The target is a bacterial DUF736 domain-containing protein.

Target sequence: MPVIGTFSAVNNGYAGIFHTLSTNAPIRFLANDRKETESAPDFRIVHGNTEIGAAWRKTRKGSEQTYLRVRIDDPSWPQPIWAILLEATEDDVVRLIWRRDKPEGA

Starting antibody Fv, with the heavy (HC) and light (LC) chains each numbered sequentially: VH: EVQLVESGGGLVQPGGSLRLSCAASGFTLSKRFMTWVRQAPGKGLEWVSYISGRESYTYYADSVKGRFTISRDNSKNTLYLQMNSLRAEDTAVYYCARLNFGVDEDNIEVWGQGTLVTVSS VL: DIQMTQSPSSLSASVGDRVTITCQASQDINGVLNWYQQKPGKAPKLLIYDADNLDTGVPSRFSGSGSGTDFTFTISSLQPEDIATYYCQQFFVVPSTFGQGTKVEIK

Co-folded model of the target and the binder:
């Protein structure tokens, strides 16, 4: 599963580099202080001053460890990218991990 | 006090090698994105390479890709740039710098004083 | 890569003059533009980040403005210690790129 982003924790989220073969840019995860519903994202994801996605905190089944389910989209892309951000690590490195979704019926 | 101190520059023949070092103090190197930026004499600034906090990702400018390797030693809190197959166009002052990523900050705030590399026959 | 073009390449002005430097990006950089000062023989120093925010400890005579592709850096009243070369930098995408620099001298 490819690592497509590398981040550090900052005061209100995460900041670092989104890096795929075709895209290399600073992005950040900003805490969403104004959650109105339980389905609202826990983080907004920005590139420069433009919101490009959102993230939802999830807990691993049977554990207190958490991760983020991440959605990033760009108008030039055919569809959004879904990924996982591993929050709790032994070292302060926060990795964004992507894998291609399985096709239905494959 | 946050400081970056470069060393290892000098005169080298074309085709030679040098290893630059950057000693960091006042912060933990392994937790920060670090970069090398160079400046040829009388010219502007060029971003050479960066490394993520735990060496999980590296980037190189096309002009140095395959010849230069960025790395770090956590036990010494020191960043390195291994430069192989040096060319005349690699002649520059090399700056070690810390990338600053934050809420409104995508910049380079902490710079070393630089070390000169001269590639000449 | 995003190309950054500064204008002018050099200028001379008197102490107390207003100095203006422009920087143009080859595409929209969403305001992710920094300004650095480099004095002779020294490393660059960050002055302004994200187009218009003064870095801590930077004198208020320095300012920045602009959006999209067009950005301006201003010294409201030039001082002798402002003799330096000034660079803009985009960090909207990697690789980050710098303008070619503007050398500022005192008449």
């Amino acid at each position: 599963m490819p690592v497509i982003g590398t981040f550090s924790a900052v005061n209100n989220g995460y900041a670092g580099i989104f890096h795929t073969l075709s895209t290399n840019a600073p992005i950040r995860f900003l805490a969403n202080d104004r959650k109105e519903t339980e389905s609202a994202p826990d983080f907004r994801i920005v590139h420069g001053n433009t919101e490009i996605g959102a993230a939802w905190r999830k807990t691993r089944k049977g554990s207190e460890q958490t991760y983020l389910r991440v959605r990033i989209d760009d108008p030039s892309w055919p569809q959004p990218i879904w990924a996982i951000l591993l929050e709790a690590t032994e070292d302060d490195v926060v990795r964004l991990i992507w894998r291609r979704d399985k096709p239905e019926g494959a | 006090e946050v400081q970056l101190v470069e060393s290892g520059g000098g005169l080298v023949q074309p085709g030679g090698s040098l290893r630059l070092s950057c000693a960091a103090s006042g912060f933990t190197l392994s937790k920060r994105f670090m970069t090398w930026v160079r400046q040829a004499p009388g010219k502007g600034l060029e971003w050479v390479s960066y490394i993520s906090g735990r060496e999980s990702y590296t980037y190189y400018a096309d002009s140095v890709k395959g010849r230069f390797t960025i790395s770090r030693d956590n036990s010494k809190n020191t960043l390195y740039l291994q430069m192989n197959s040096l060319r005349a166009e690699d002649t520059a002052v090399y700056y070690c710098a810390r990338l600053n990523f934050g809420v409104d900050e995508d910049n380079i705030e902490v710079w070393g004083q630089g070390t000169l590399v001269t590639v000449s026959s | 890569d995003i190309q950054m073009t500064q204008s002018p390449s050099s200028l001379s002005a008197s102490v107390g003059d207003r100095v203006t430097i422009t920087c143009q990006a080859s595409q929209d950089i969403n305001g992710v533009l920094n300004w650095y000062q480099q004095k002779p023989g020294k490393a660059p120093k960050l002055l302004i980040y994200d187009a218009d925010n003064l870095d801590t400890g930077v004198p208020s005579r320095f300012s920045g403005s602009g959006s999209g592709t067009d950005f301006t850096f201003t010294i409201s009243s030039l001082q002798p210690e402002d003799i330096a070369t000034y660079y803009c930098q985009q960090f909207f995408v990697v690789p980050s790129t710098f303008g070619q620099g503007t050398k500022v001298e005192i008449k």

All structures and binding outcomes here are predictions from modeled complexes, not measurements.

## Variant 1: LC 92

LC F92→Y adds a hydroxyl to a ring in CDR-L3. The starting design cannot be placed reliably on the target, so F92 has no assignable contacts. With this edit, binding is expected to increase, and the variant becomes the working design.

Y92 rests against target H47 and G48 and hydrogen-bonds to H47 through its backbone. A more polar ring may suit this strand-to-loop junction, though the contacts show no direct role for the hydroxyl.

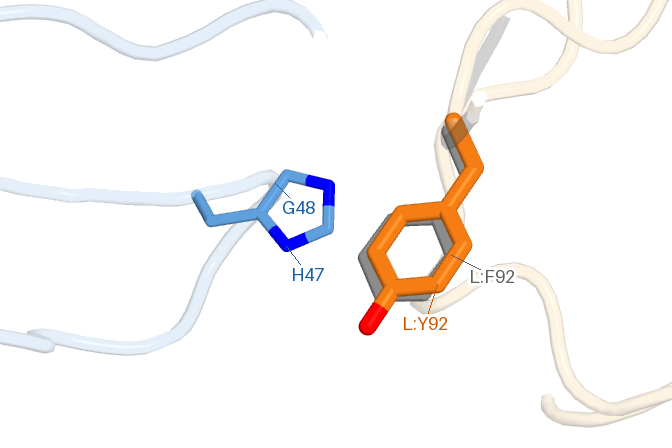
LC F92→Y beside target H47 and G48, with the old side chain gray, the new one orange and target residues blue. Here and below, any dashes link polar atoms that lie close in one sampled model; some don't hold up in repeat predictions, and the text doesn't count them.

## Variant 2: HC 57 and LC 32

In HC Y57→F + LC V32→L, the CDR-H2 tyrosine being replaced lies against target V3 and H19, while the CDR-L1 valine grazes G48. Modeling suggests that the binder loses much of its affinity.

No dependable binding pose remains. The missing hydroxyl or the longer leucine could be responsible, and the pair cannot separate them.

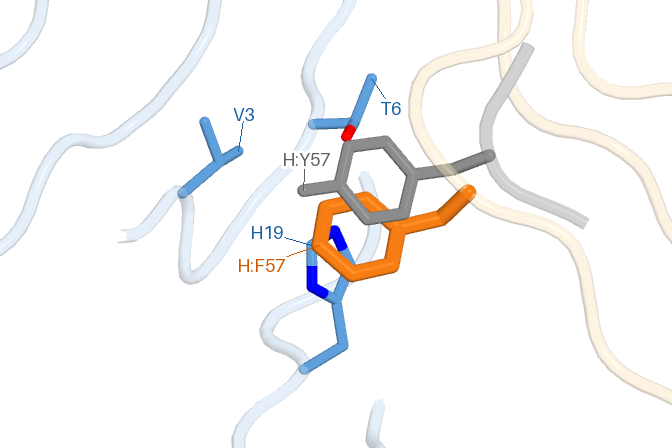
HC Y57→F with target V3, T6 and H19.

## Variant 3: LC 31 and 32

LC G31→H + LC V32→P changes neighboring CDR-L1 residues that brush target N49 and G48, respectively. Introducing them lowers predicted affinity.

Both light touches persist, but LC N30 loses its backbone hydrogen bond to target N49. Removing a flexible glycine and adding a rigid proline may reshape the loop enough to disturb that unedited neighbor.

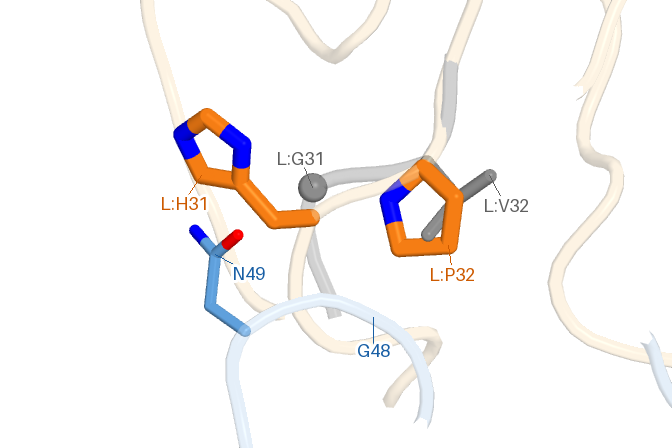
LC G31→H + LC V32→P near target G48 and N49.

## Variant 4: HC 101 and LC 92

HC F101→G + LC Y92→Q replaces two aromatics. F101, in CDR-H3, covers target A15, G16, I17 and P26, and Y92 meets H47 and G48. Against the working design, this variant is at a large disadvantage in predicted binding.

Its placement becomes uncertain. Glycine would leave a hydrophobic strand surface uncovered, and glutamine lacks tyrosine's flat face, so either edit could hurt.

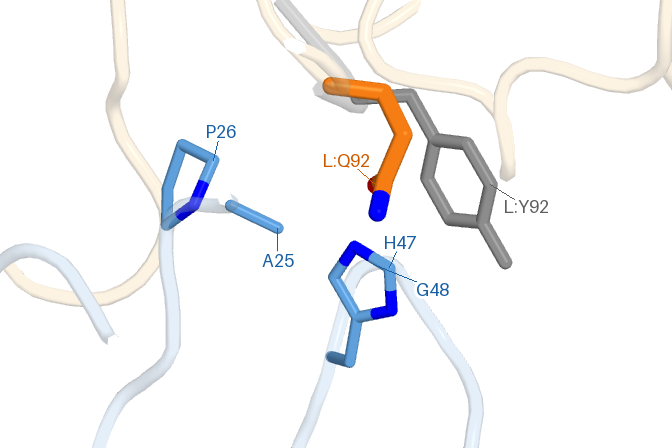
LC Y92→Q, overlaid on the earlier pose, with target A25, P26, H47 and G48.

## Variant 5: HC 59 and LC 94

HC Y59→S + LC V94→A shrinks two residues at target N24. Y59 only skims it, whereas V94, in CDR-L3, nestles against it and shares a backbone-to-backbone hydrogen bond. My read of the prediction is a large loss in affinity.

The complex no longer settles into a clear arrangement. Alanine could still make the backbone bond, so altered side-chain fit at either position is a plausible cause.

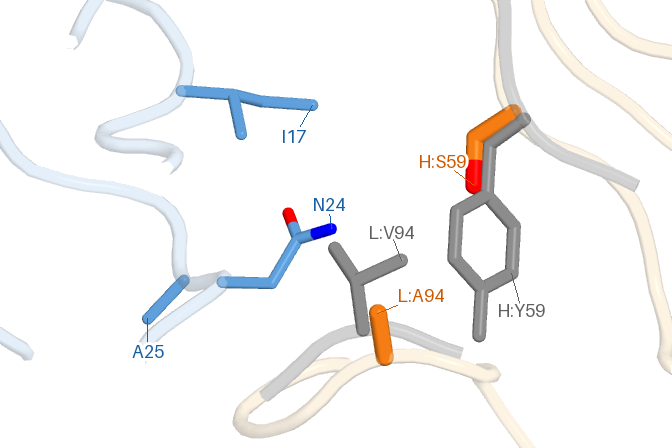
LC V94→A + HC Y59→S, overlaid on the earlier pose, with target I17, N24 and A25.

## Variant 6: HC 50 and LC 93

HC Y50→T + LC V93→N replaces a CDR-H2 ring that leans on target I17 and a CDR-L3 valine lightly touching N24, A25 and P26. With these edits, binding is expected to fall sharply.

The binder has no well-defined position. Both edits reduce nonpolar surface facing the target's strands, which may explain the drop, though their shares are unknown.

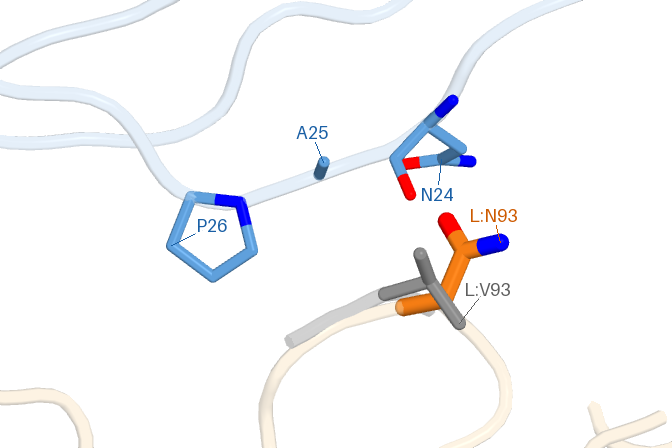
LC V93→N, overlaid on the earlier pose, with target N24, A25 and P26.

## Variant 7: HC 54 and 102

Before HC R54→T + HC G102→I, the CDR-H2 arginine lies along target loop residues D91 and V93, and the CDR-H3 glycine hydrogen-bonds to R28 through its backbone. Modeling points to a steep loss of affinity.

No trustworthy pose emerges. Branched isoleucine may not tolerate the backbone shape that glycine adopts, but threonine's effect is not separable.

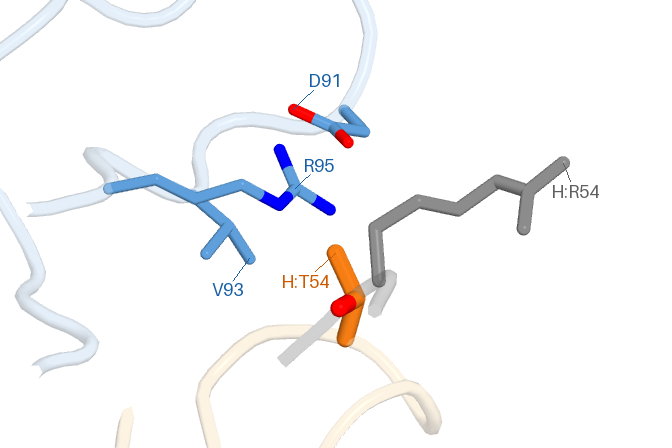
HC R54→T with target D91, V93 and R95.

## Variant 8: HC 106 and LC 92

HC D106→R + LC Y92→V reverses a CDR-H3 charge and removes the ring at target H47 and G48. D106 touches target P26 and forms a salt bridge with R28. Introducing the pair greatly lowers predicted affinity.

The binding arrangement is unresolved. Arginine would probably repel R28, and valine offers less surface than tyrosine, so both are suspect.

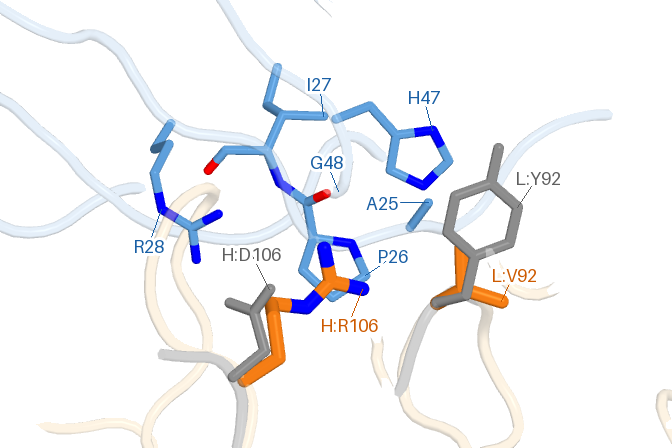
LC Y92→V + HC D106→R, overlaid on the earlier pose, with target P26, R28, H47 and G48.

## Variant 9: LC 94

LC V94→T swaps a methyl for a hydroxyl on the residue that sits against target N24 and pairs with its backbone. In predicted binding, the working design holds a wide advantage.

The variant cannot be positioned with confidence. Because threonine is nearly valine's shape, this single edit suggests the site needs nonpolar character as well as fit.

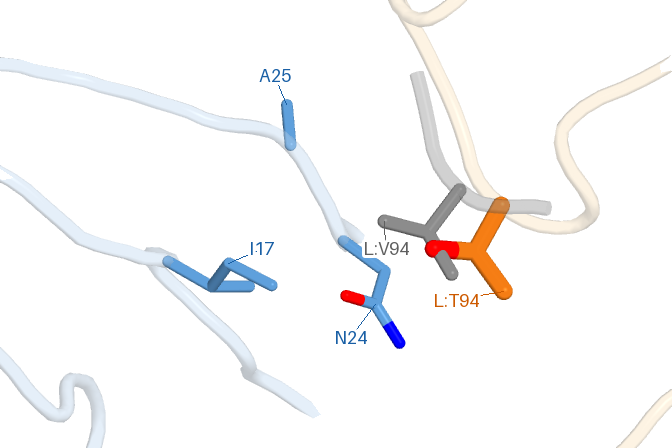
LC V94→T, overlaid on the earlier pose, with target I17, N24 and A25.

## Variant 10: HC 103

HC V103→P alters a CDR-H3 residue whose backbone hydrogen-bonds to target R28. I read the prediction as probably no real difference, and the working design stays as it is.

Proline keeps that bond and adds contact with target loop residue V10. Elsewhere, HC E55 loses its contact and salt bridge with target R95, so gain and loss may cancel.

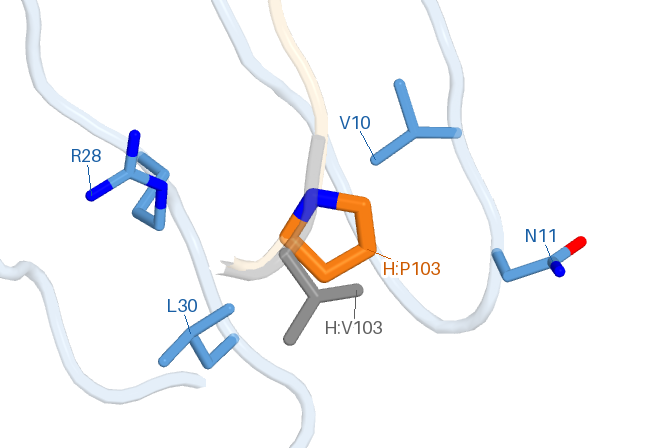
HC V103→P with target V10, N11, R28 and L30.

## Variant 11: HC 52

HC S52→E puts a longer, charged side chain where a CDR-H2 serine fits against target T6. Binding is expected to decrease greatly.

No convincing pose survives. The space against this strand is probably too tight for glutamate, and T6 offers no opposite charge.

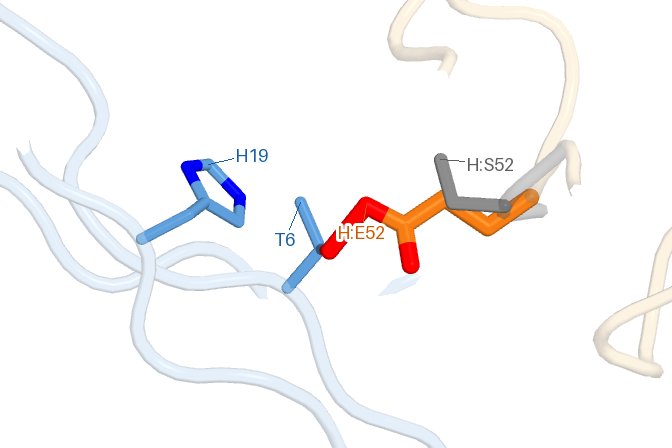
HC S52→E with target T6 and H19.

## Variant 12: HC 53

HC G53→Y adds a large ring at a CDR-H2 glycine that just reaches target T6 and V93. Modeling suggests a major loss of affinity.

The binder's placement is again uncertain. Tyrosine may crowd the target or strain a turn that relies on glycine; a light contact need not mean spare room.

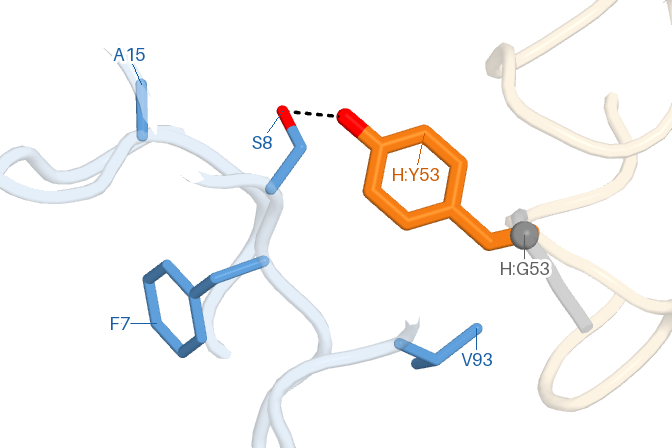
HC G53→Y with target F7, S8, A15 and V93.

## Variant 13: LC 31 and 94

LC G31→N + LC V94→Q places amides at the glycine grazing target N49 and the valine paired with N24. Introducing them sharply lowers predicted affinity.

No reliable complex results. Alanine, threonine and glutamine at LC 94 have each appeared in much weaker predictions, consistent with a need for valine's nonpolar bulk, though only threonine is tested alone.

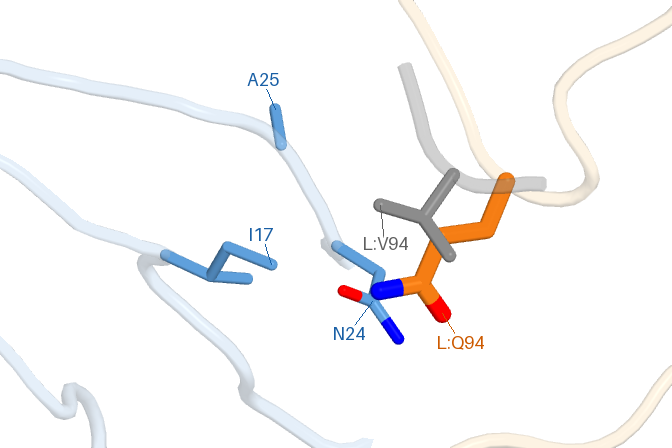
LC V94→Q, overlaid on the earlier pose, with target I17, N24 and A25.

## Variant 14: HC 31 and 57

HC K31→N + HC Y57→N replaces the CDR-H1 lysine that touches and salt-bridges target D92, along with the tyrosine against V3 and H19. Predicted binding strongly favors the working design.

The variant lacks a settled pose. Asparagine supplies neither a positive charge nor an aromatic face, and either absence could matter.

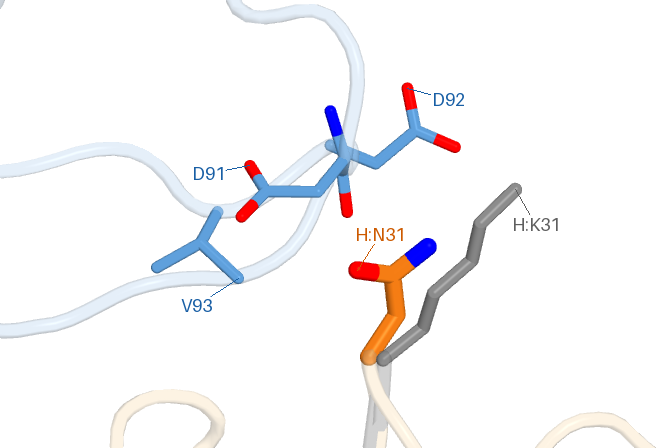
HC K31→N, overlaid on the earlier pose, with target D91, D92 and V93.

## Variant 15: HC 54 and 103

HC R54→G + HC V103→P removes the arginine lying along target D91 and V93 and revisits proline at the residue bonded to R28. My read of the prediction is a large gain in affinity, and both edits enter the working design.

G54 only brushes target D91, V93 and R95. P103 again meets V10 and keeps the R28 bond, HC Y50 gains contact with N24, and the salt bridge from HC E55 to R95 is present. Since proline alone is about neutral, glycine makes the difference in this background, although it is never tested by itself. It may relax the CDR-H2 turn or relieve repulsion from target R95.

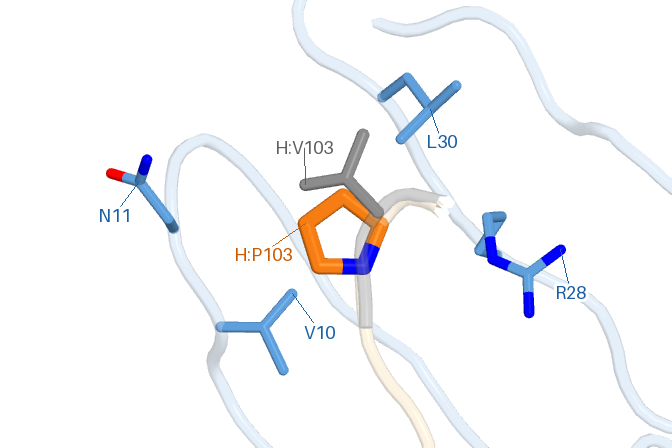
HC V103→P with target V10, N11, R28 and L30.

## Variant 16: HC 30

HC S30→E changes a CDR-H1 serine that lightly touches target V93. Binding is expected to decrease relative to the working design.

Glutamate makes no lasting target contact. Its charge may be unwelcome near target D91 and D92, but the contacts alone do not establish this.

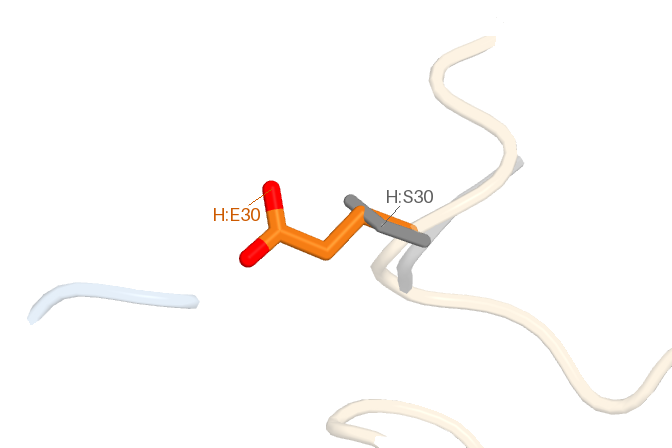
HC S30→E, with no target residue close enough to be drawn.

## What the target wants

The best design is variant 15, carrying LC F92→Y + HC R54→G + HC V103→P. It has a confidently modeled interface and is predicted to bind far better than the start.

Final sequence: VH: EVQLVESGGGLVQPGGSLRLSCAASGFTLSKRFMTWVRQAPGKGLEWVSYISGGESYTYYADSVKGRFTISRDNSKNTLYLQMNSLRAEDTAVYYCARLNFGPDEDNIEVWGQGTLVTVSS VL: DIQMTQSPSSLSASVGDRVTITCQASQDINGVLNWYQQKPGKAPKLLIYDADNLDTGVPSRFSGSGSGTDFTFTISSLQPEDIATYYCQQFYVVPSTFGQGTKVEIK

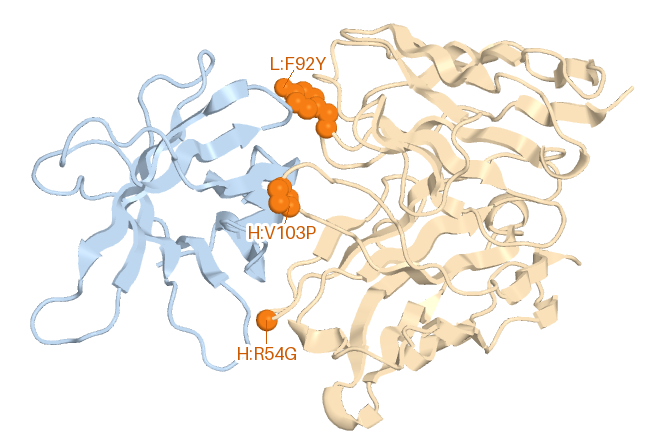
The final complex, with the target pale blue, the binder pale orange and side chains that differ from the start as orange spheres.

The predictions favor aromatic cover for the target's strands: HC F33, Y50 and F101 around I17, HC Y57 at H19, LC F91 at P26 and LC Y92 at H47 and G48. They also favor opposite charges, with HC K31 facing target D92, HC E55 facing R95 and HC D106 facing R28. Many of these preferences rest on modeled contacts or paired edits rather than isolated tests.

Backbone hydrogen bonds complete the interface: HC G102, P103 and E105 to target R28, LC N30 to N49, and LC V94 to N24. The predictions favor nonpolar valine at LC 94 and small residues at HC 52 to 54, with glycine at 54 accompanied by proline at 103. They argue against bulk at HC 53, glutamate at HC 30 or 52, a polar residue at LC 94, and stiffening CDR-L1 beside target G48 and N49.